The surface this binder covers belongs to a GNAT family acetyltransferase protein from Eubacteriales, and the sequence shown may be one domain of it. Proteins of this family typically transfer an acetyl group from acetyl-CoA to a substrate. The covered patch mixes a helix rich in basic residues, with greasy side chains among them, and loops where much of the backbone is exposed. Everything said here about structure and binding is inferred by computation; none of it has been observed in an experiment.

Target sequence: MIRELRIEDKALFISMVKDFYESEAVLHNIPIENTINTFNEINSSSPYIKGYLMEDQGEAAGYGLVSFTYSNEANGLVVLIEELYIRENFRGLGFGGKFIDFIIMEFSSQAKRFRLELSKKNKSAEKLYLRKGFIPLEYNQMIYDL

Starting binder, 82 residues: MSIIDLVRRILANHEVIDDDDADIDDDFSETDDDNLALNVRELPNGSIQIRARFNVDGDDRYYYVIIYRDGRVLVFRARRRR

In the starting model, a binder loop rich in aspartate (Asp18 to Asp21) lies along the target helix that carries Ser124, Lys127 and Arg131. The binder's strands cover the end of that helix and the turn after it, from Leu130 to Ile135. Each candidate below is built on the running best, which at first is this starting binder.

Problem: Does D59E improve binding to the target? Asp59 sits on the binder's third strand and has no steady contact with the target.

Solution: No, it is predicted to be roughly neutral, and the running best stays. Glu59 also finds no steady target contact. The mutation keeps the negative charge and adds a little length away from the interface, which probably explains the small effect.

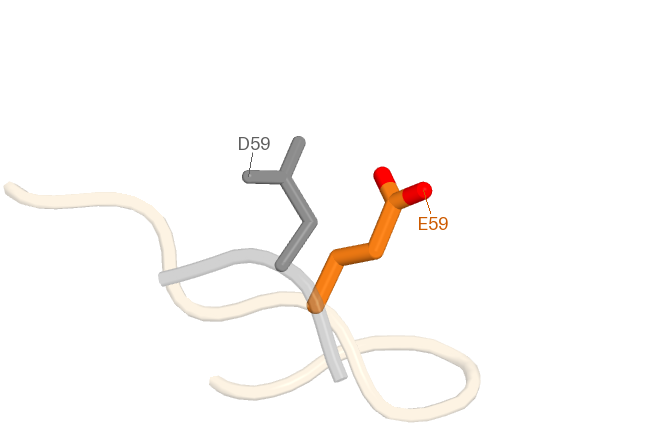
Close-up of D59E, with the old side chain gray, the new one orange and target residues in blue, though none is close enough to be drawn. Each close-up shows one of several predicted models, with close polar atoms joined by dashes; the text counts only contacts that most of the models share.

Problem: Describe the change in predicted affinity resulting from F76E. Phe76, on the binder's fourth strand, lies against the target's Lys127 and Arg131.

Solution: Predicted affinity falls sharply, and the mutation is dropped. The model gives no reliable position for Glu76. An acid facing two basic residues looks sensible on paper, but the likely cost is the broad aromatic surface that covered them.

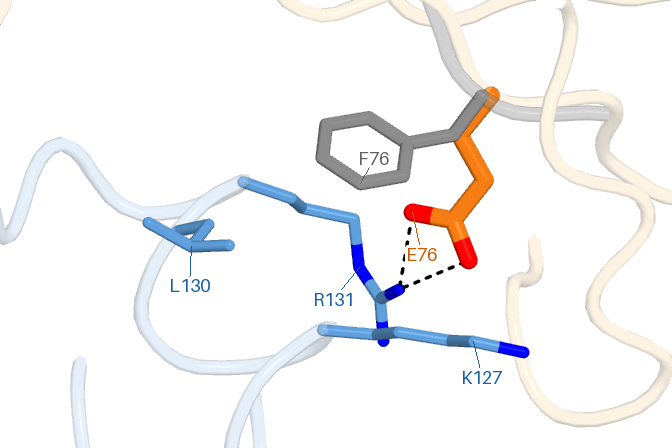
Close-up of F76E with the target's Lys127, Leu130 and Arg131.

Problem: Does S47P weaken the interaction between the binder and the target? Ser47, on the second strand, makes only slight contact with the target's Gly133.

Solution: Yes, it is predicted to weaken the interaction severely, so Ser47 stays. So slight a contact cannot explain the size of the loss. Proline is rigid and lacks a backbone N-H, so it may disturb the strand itself; the new contacts cannot be read with confidence.

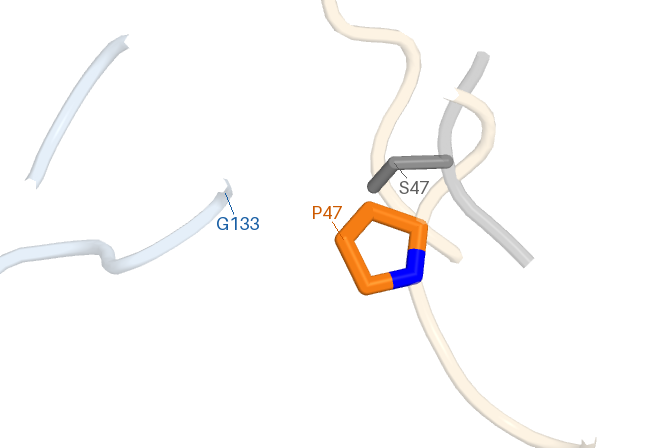
Close-up of S47P with the target's Gly133.

Problem: Would the A22Q variant bind the target weaker than the running best, or stronger? Ala22, in the binder's acidic loop, rests on the target's Arg131.

Solution: Weaker, most likely, according to the prediction, and Ala22 is kept. Where Gln22 would settle is unclear. A longer, polar side chain may simply not fit where a small one sat close to the arginine.

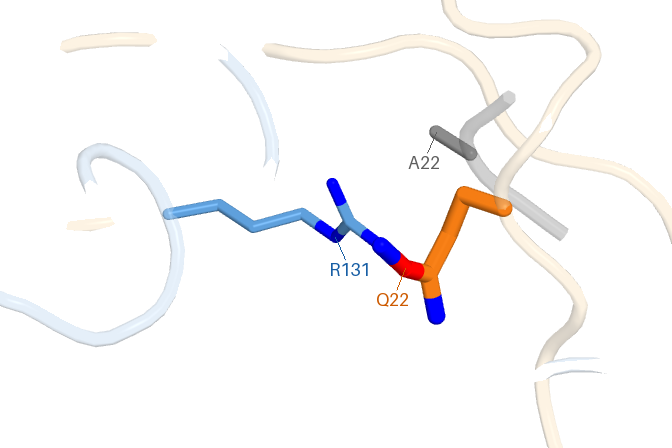
Close-up of A22Q with the target's Arg131.

Problem: In what direction, if any, would N45L move binding to the target? The side chain of Asn45, a loop residue, hydrogen-bonds to the backbone of the target's Gly133.

Solution: Downward, by prediction, and the running best is unchanged. Leu45 has no dependable placement in the model. Leucine's side chain cannot hydrogen-bond, so the link to Gly133 is probably what is missed.

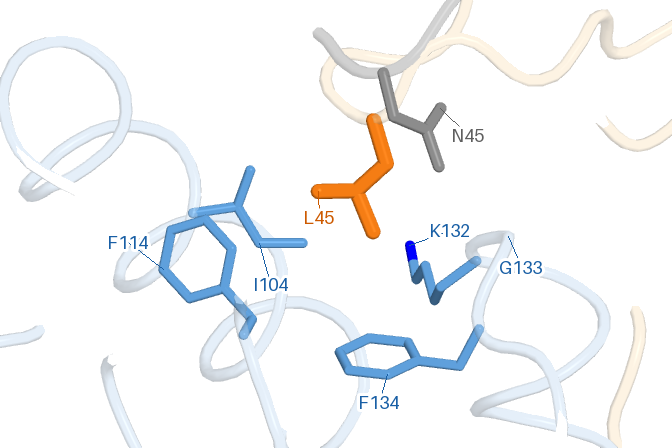
Close-up of N45L with the target's Ile104, Phe114, Lys132, Gly133 and Phe134.

Problem: If I66D + L74Y + R82L went into the binder, would the complex with the target be more or less stable? Ile66 sits against the target's Gly133, Leu74 covers Leu130, and Arg82 lightly touches Arg91 and Leu93.

Solution: Far less stable, the prediction says, and all three mutations are discarded. None of the new side chains is placed with confidence. A charged aspartate replacing a greasy residue is a plausible culprit, but the three changes cannot be separated.

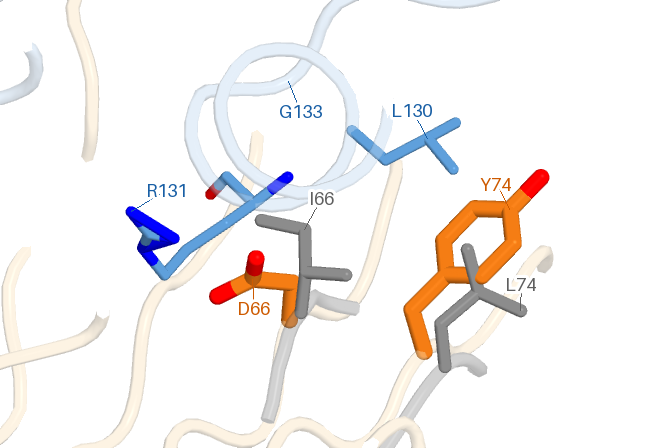
Close-up of I66D and L74Y with the target's Leu130, Arg131 and Gly133.

Problem: Does Q49Y + R72S + R82L improve binding to the target? The side chain of Gln49 hydrogen-bonds to the backbone of the target's Arg131. Arg72 has a slight contact with Ile135, and Arg82 with Arg91 and Leu93.

Solution: No, it is predicted to make binding much worse, and the candidate is rejected. The new contacts are unresolved. Gln49 has the most contact to lose, and tyrosine is much bulkier, but the blame cannot be assigned among the three.

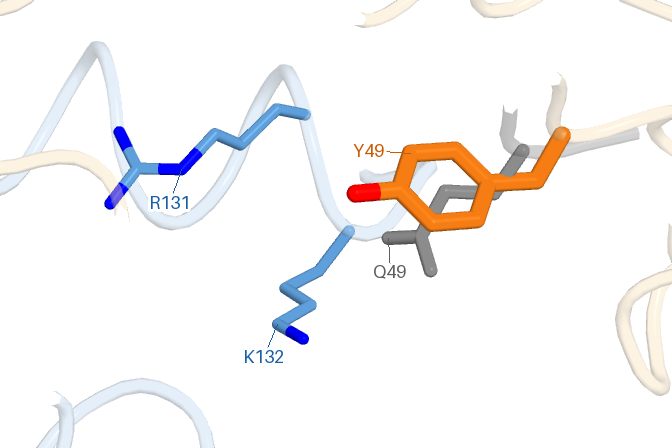
Close-up of Q49Y with the target's Arg131 and Lys132.

Problem: Describe the change in predicted affinity resulting from D23V. Asp23, in the binder's loop, only brushes the target's Gly92 and Leu93.

Solution: Predicted affinity rises, and D23V joins the running best. Val23 now nestles against Leu93 and Gly94, probably because a greasy side chain suits this spot better than a charged one. Elsewhere in the model, Asp25 gains a salt bridge with Lys98, Ile66 reaches Arg131, and the side chain of Arg79 hydrogen-bonds to the backbone of Gly92.

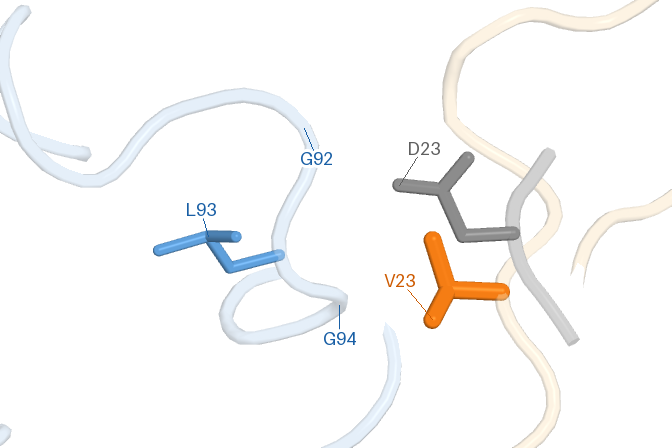
Close-up of D23V with the target's Gly92, Leu93 and Gly94.

Problem: Does P44V + S47L + I66D weaken the interaction between the binder and the target? In the running best, Pro44 rests on the target's Ile104 and Ser108, Ser47 just meets Gly133, and Ile66 lies against Arg131 and Gly133.

Solution: Yes, the predicted interaction is far weaker, and none of the three is kept. The model does not settle the new side chains. I66D again puts a charge in place of greasy contact, which may hurt, though its share of the loss is unknown.

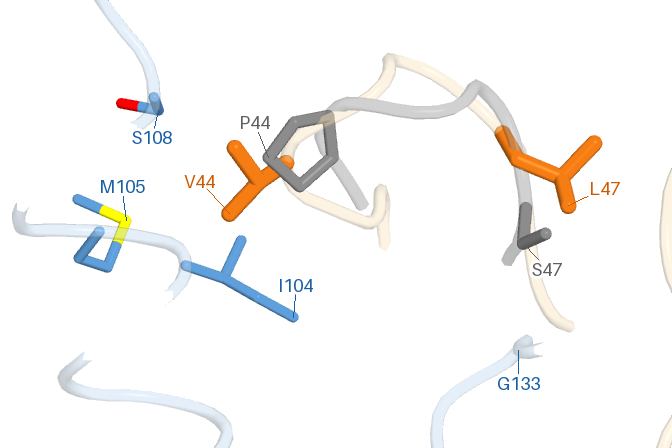
Close-up of P44V and S47L with the target's Ile104, Met105, Ser108 and Gly133.

Problem: Would the D21Q + Y68V + R72H variant bind the target weaker than the running best, or stronger? Asp21 hydrogen-bonds to the target's Ser124 through its side chain and to Arg131 through its backbone. Tyr68 hydrogen-bonds to the backbone of Leu130 and Phe134 and covers Gly133 and Ile135. Arg72 makes slight contact with Ile135.

Solution: Much weaker, most likely, as predicted, and the running best stands. No new contact can be trusted. Valine has neither tyrosine's hydroxyl nor its ring, and glutamine lacks aspartate's charge; either loss could matter, and the test does not isolate them.

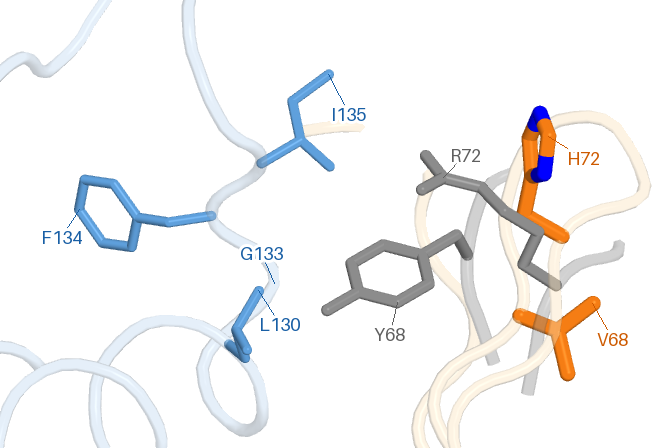
Close-up of Y68V and R72H with the target's Leu130, Gly133, Phe134 and Ile135.

Problem: In what direction, if any, would I66T move binding to the target? Ile66 still lies against the target's Arg131 and Gly133.

Solution: No clear direction; predicted binding stays put, and Ile66 is retained. Thr66 gives up that packing, but its side chain hydrogen-bonds to the backbone of Arg131. The gain and the loss perhaps cancel.

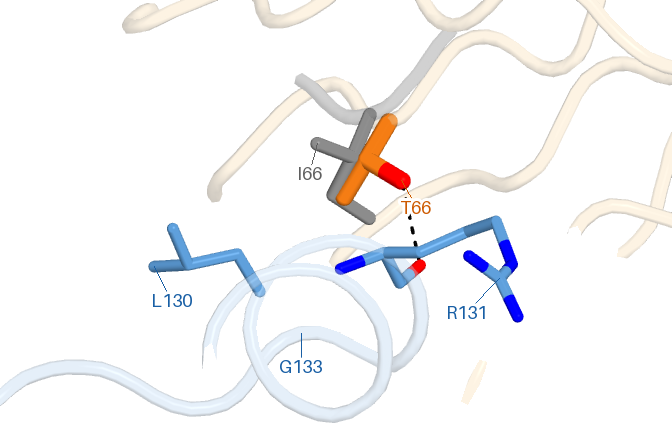
Close-up of I66T with the target's Leu130, Arg131 and Gly133.

Problem: If T31V went into the binder, would the complex with the target be more or less stable? Thr31 is a loop residue with no steady target contact.

Solution: About equally stable, by prediction, so the running best does not change. Val31 has no steady contact either, and the swap is between side chains of similar size, so little effect is unsurprising.

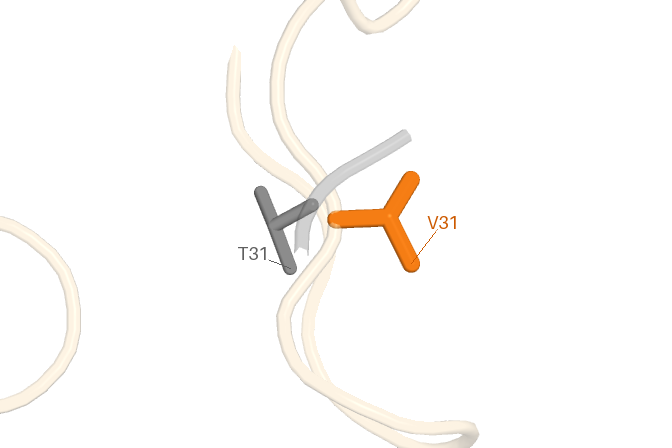
Close-up of T31V, with no target residue close enough to be drawn.

Problem: Does D18Y + S47R + R72Y improve binding to the target? Asp18 hydrogen-bonds to the target's Lys127 through its backbone, while Ser47 and Arg72 make slight contacts with Gly133 and Ile135.

Solution: No, it is predicted to make binding far worse, and the candidate is set aside. The new side chains have no trustworthy positions. Removing an acid and adding an arginine both run against a basic surface, which may contribute, but the mutations were only tested together.

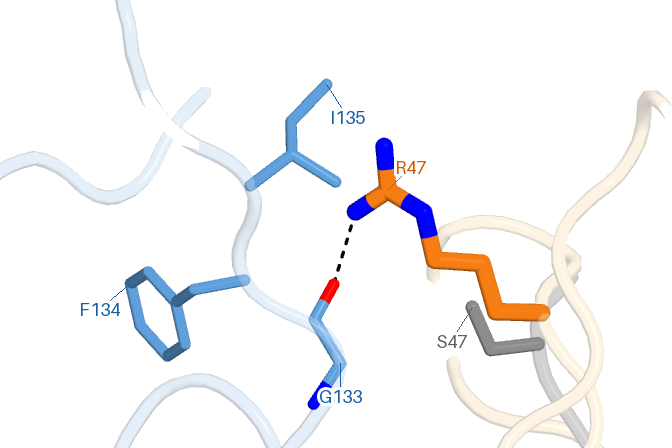
Close-up of S47R with the target's Gly133, Phe134 and Ile135.

Problem: Describe the change in predicted affinity resulting from I66N. Ile66 has the same contacts as before, with the target's Arg131 and Gly133.

Solution: Predicted affinity falls steeply, and Ile66 stays. The side chain of Asn66 does hydrogen-bond to the backbone of Leu130 and Arg131. Even so, the model loses Val23's contact with Leu93, Asp25's salt bridge with Lys98, and Tyr68's hydrogen bond to Phe134. New polar bonds apparently do not repay those losses.

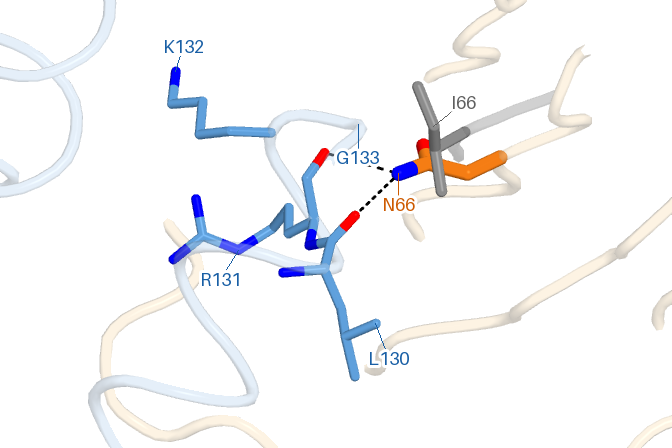
Close-up of I66N with the target's Leu130, Arg131, Lys132 and Gly133.

Problem: Does P44L + S47V + I66V weaken the interaction between the binder and the target? Pro44 rests on the target's Ile104 and Ser108, Ser47 just meets Gly133, and Ile66 lies against Arg131 and Gly133.

Solution: No, the interaction is predicted to tighten, and all three mutations are carried forward. Val47 now sits firmly on Gly133, and Val66 keeps Arg131. Leu44 touches Ile104, Met105 and Ser108 only lightly. Asp21 and Tyr68 each lose a hydrogen bond, to Arg131 and Phe134, while Asp21 gains one to the backbone of Gly92. Val47's added greasy contact may help, but no single mutation can claim the gain.

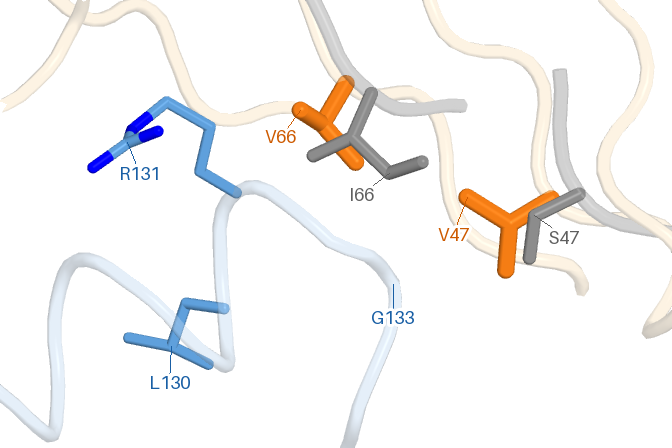
Close-up of I66V and S47V with the target's Leu130, Arg131 and Gly133.

Problem: Would the D19E variant bind the target weaker than the running best, or stronger? Asp19 lies against the target's Lys127 and forms a salt bridge with Arg131.

Solution: Stronger, most likely, by prediction, and D19E becomes part of the running best. Glu19 keeps both contacts and adds Leu128, probably because it has the same charge on a longer side chain. Nearby, the side chain of Asp21 shifts its hydrogen bonding from the backbone of Gly92 to that of Gly94 and Gly96.

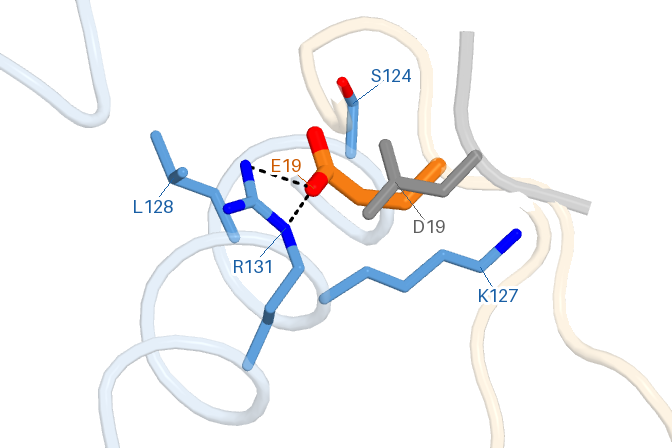
Close-up of D19E with the target's Ser124, Lys127, Leu128 and Arg131.

The overall best design is therefore the starting binder with D19E, D23V, P44L, S47V and I66V. It is predicted to bind far better than the start, and its modelled interface is confident.

Best design: MSIIDLVRRILANHEVIDEDDAVIDDDFSETDDDNLALNVRELLNGVIQIRARFNVDGDDRYYYVVIYRDGRVLVFRARRRR

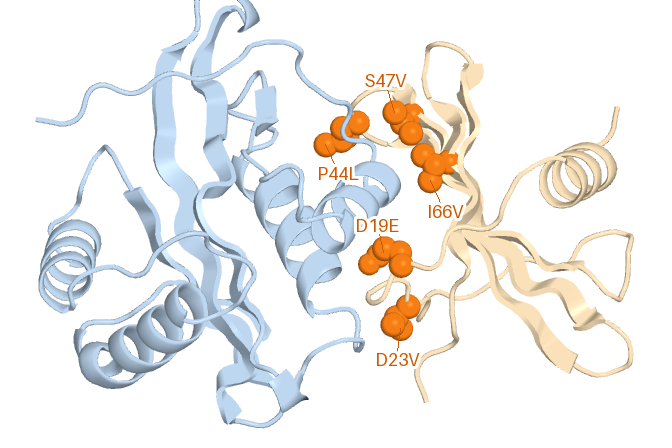
The whole final complex, with the target pale blue, the binder pale orange, and the side chains that differ from the start shown as orange spheres.

What does this target want from a binder? The predictions favor acids facing its basic helix: Glu19 for Lys127 and Arg131, with Asp25 reaching Lys98. Charge alone is not enough, though. Position 76 favors an aromatic residue over Lys127 and Arg131, and glutamate there is strongly disfavored. Position 22 favors a small residue, and position 23 a greasy one against Leu93 and Gly94.

Exposed backbone favors side chains that can hydrogen-bond. Asn45 does this at Gly133, and replacing it with leucine costs predicted affinity. Gln49, Tyr68 and Asp21 appear to do similar work, but they were changed only in groups, so their individual weight is uncertain.

At position 66, isoleucine and threonine come out about equal and asparagine much worse. Valine appears in a favorable trio and aspartate in two unfavorable ones, so a compact, branched side chain looks safest. At position 47, proline is best avoided; valine is promising, though tested only in company. Positions 31 and 59, away from the contact surface, offer little to gain from the swaps tried. One loose end is the binder's Arg81, which hydrogen-bonds to the backbone of Leu93 but sits near Lys98, a like charge that no candidate tests.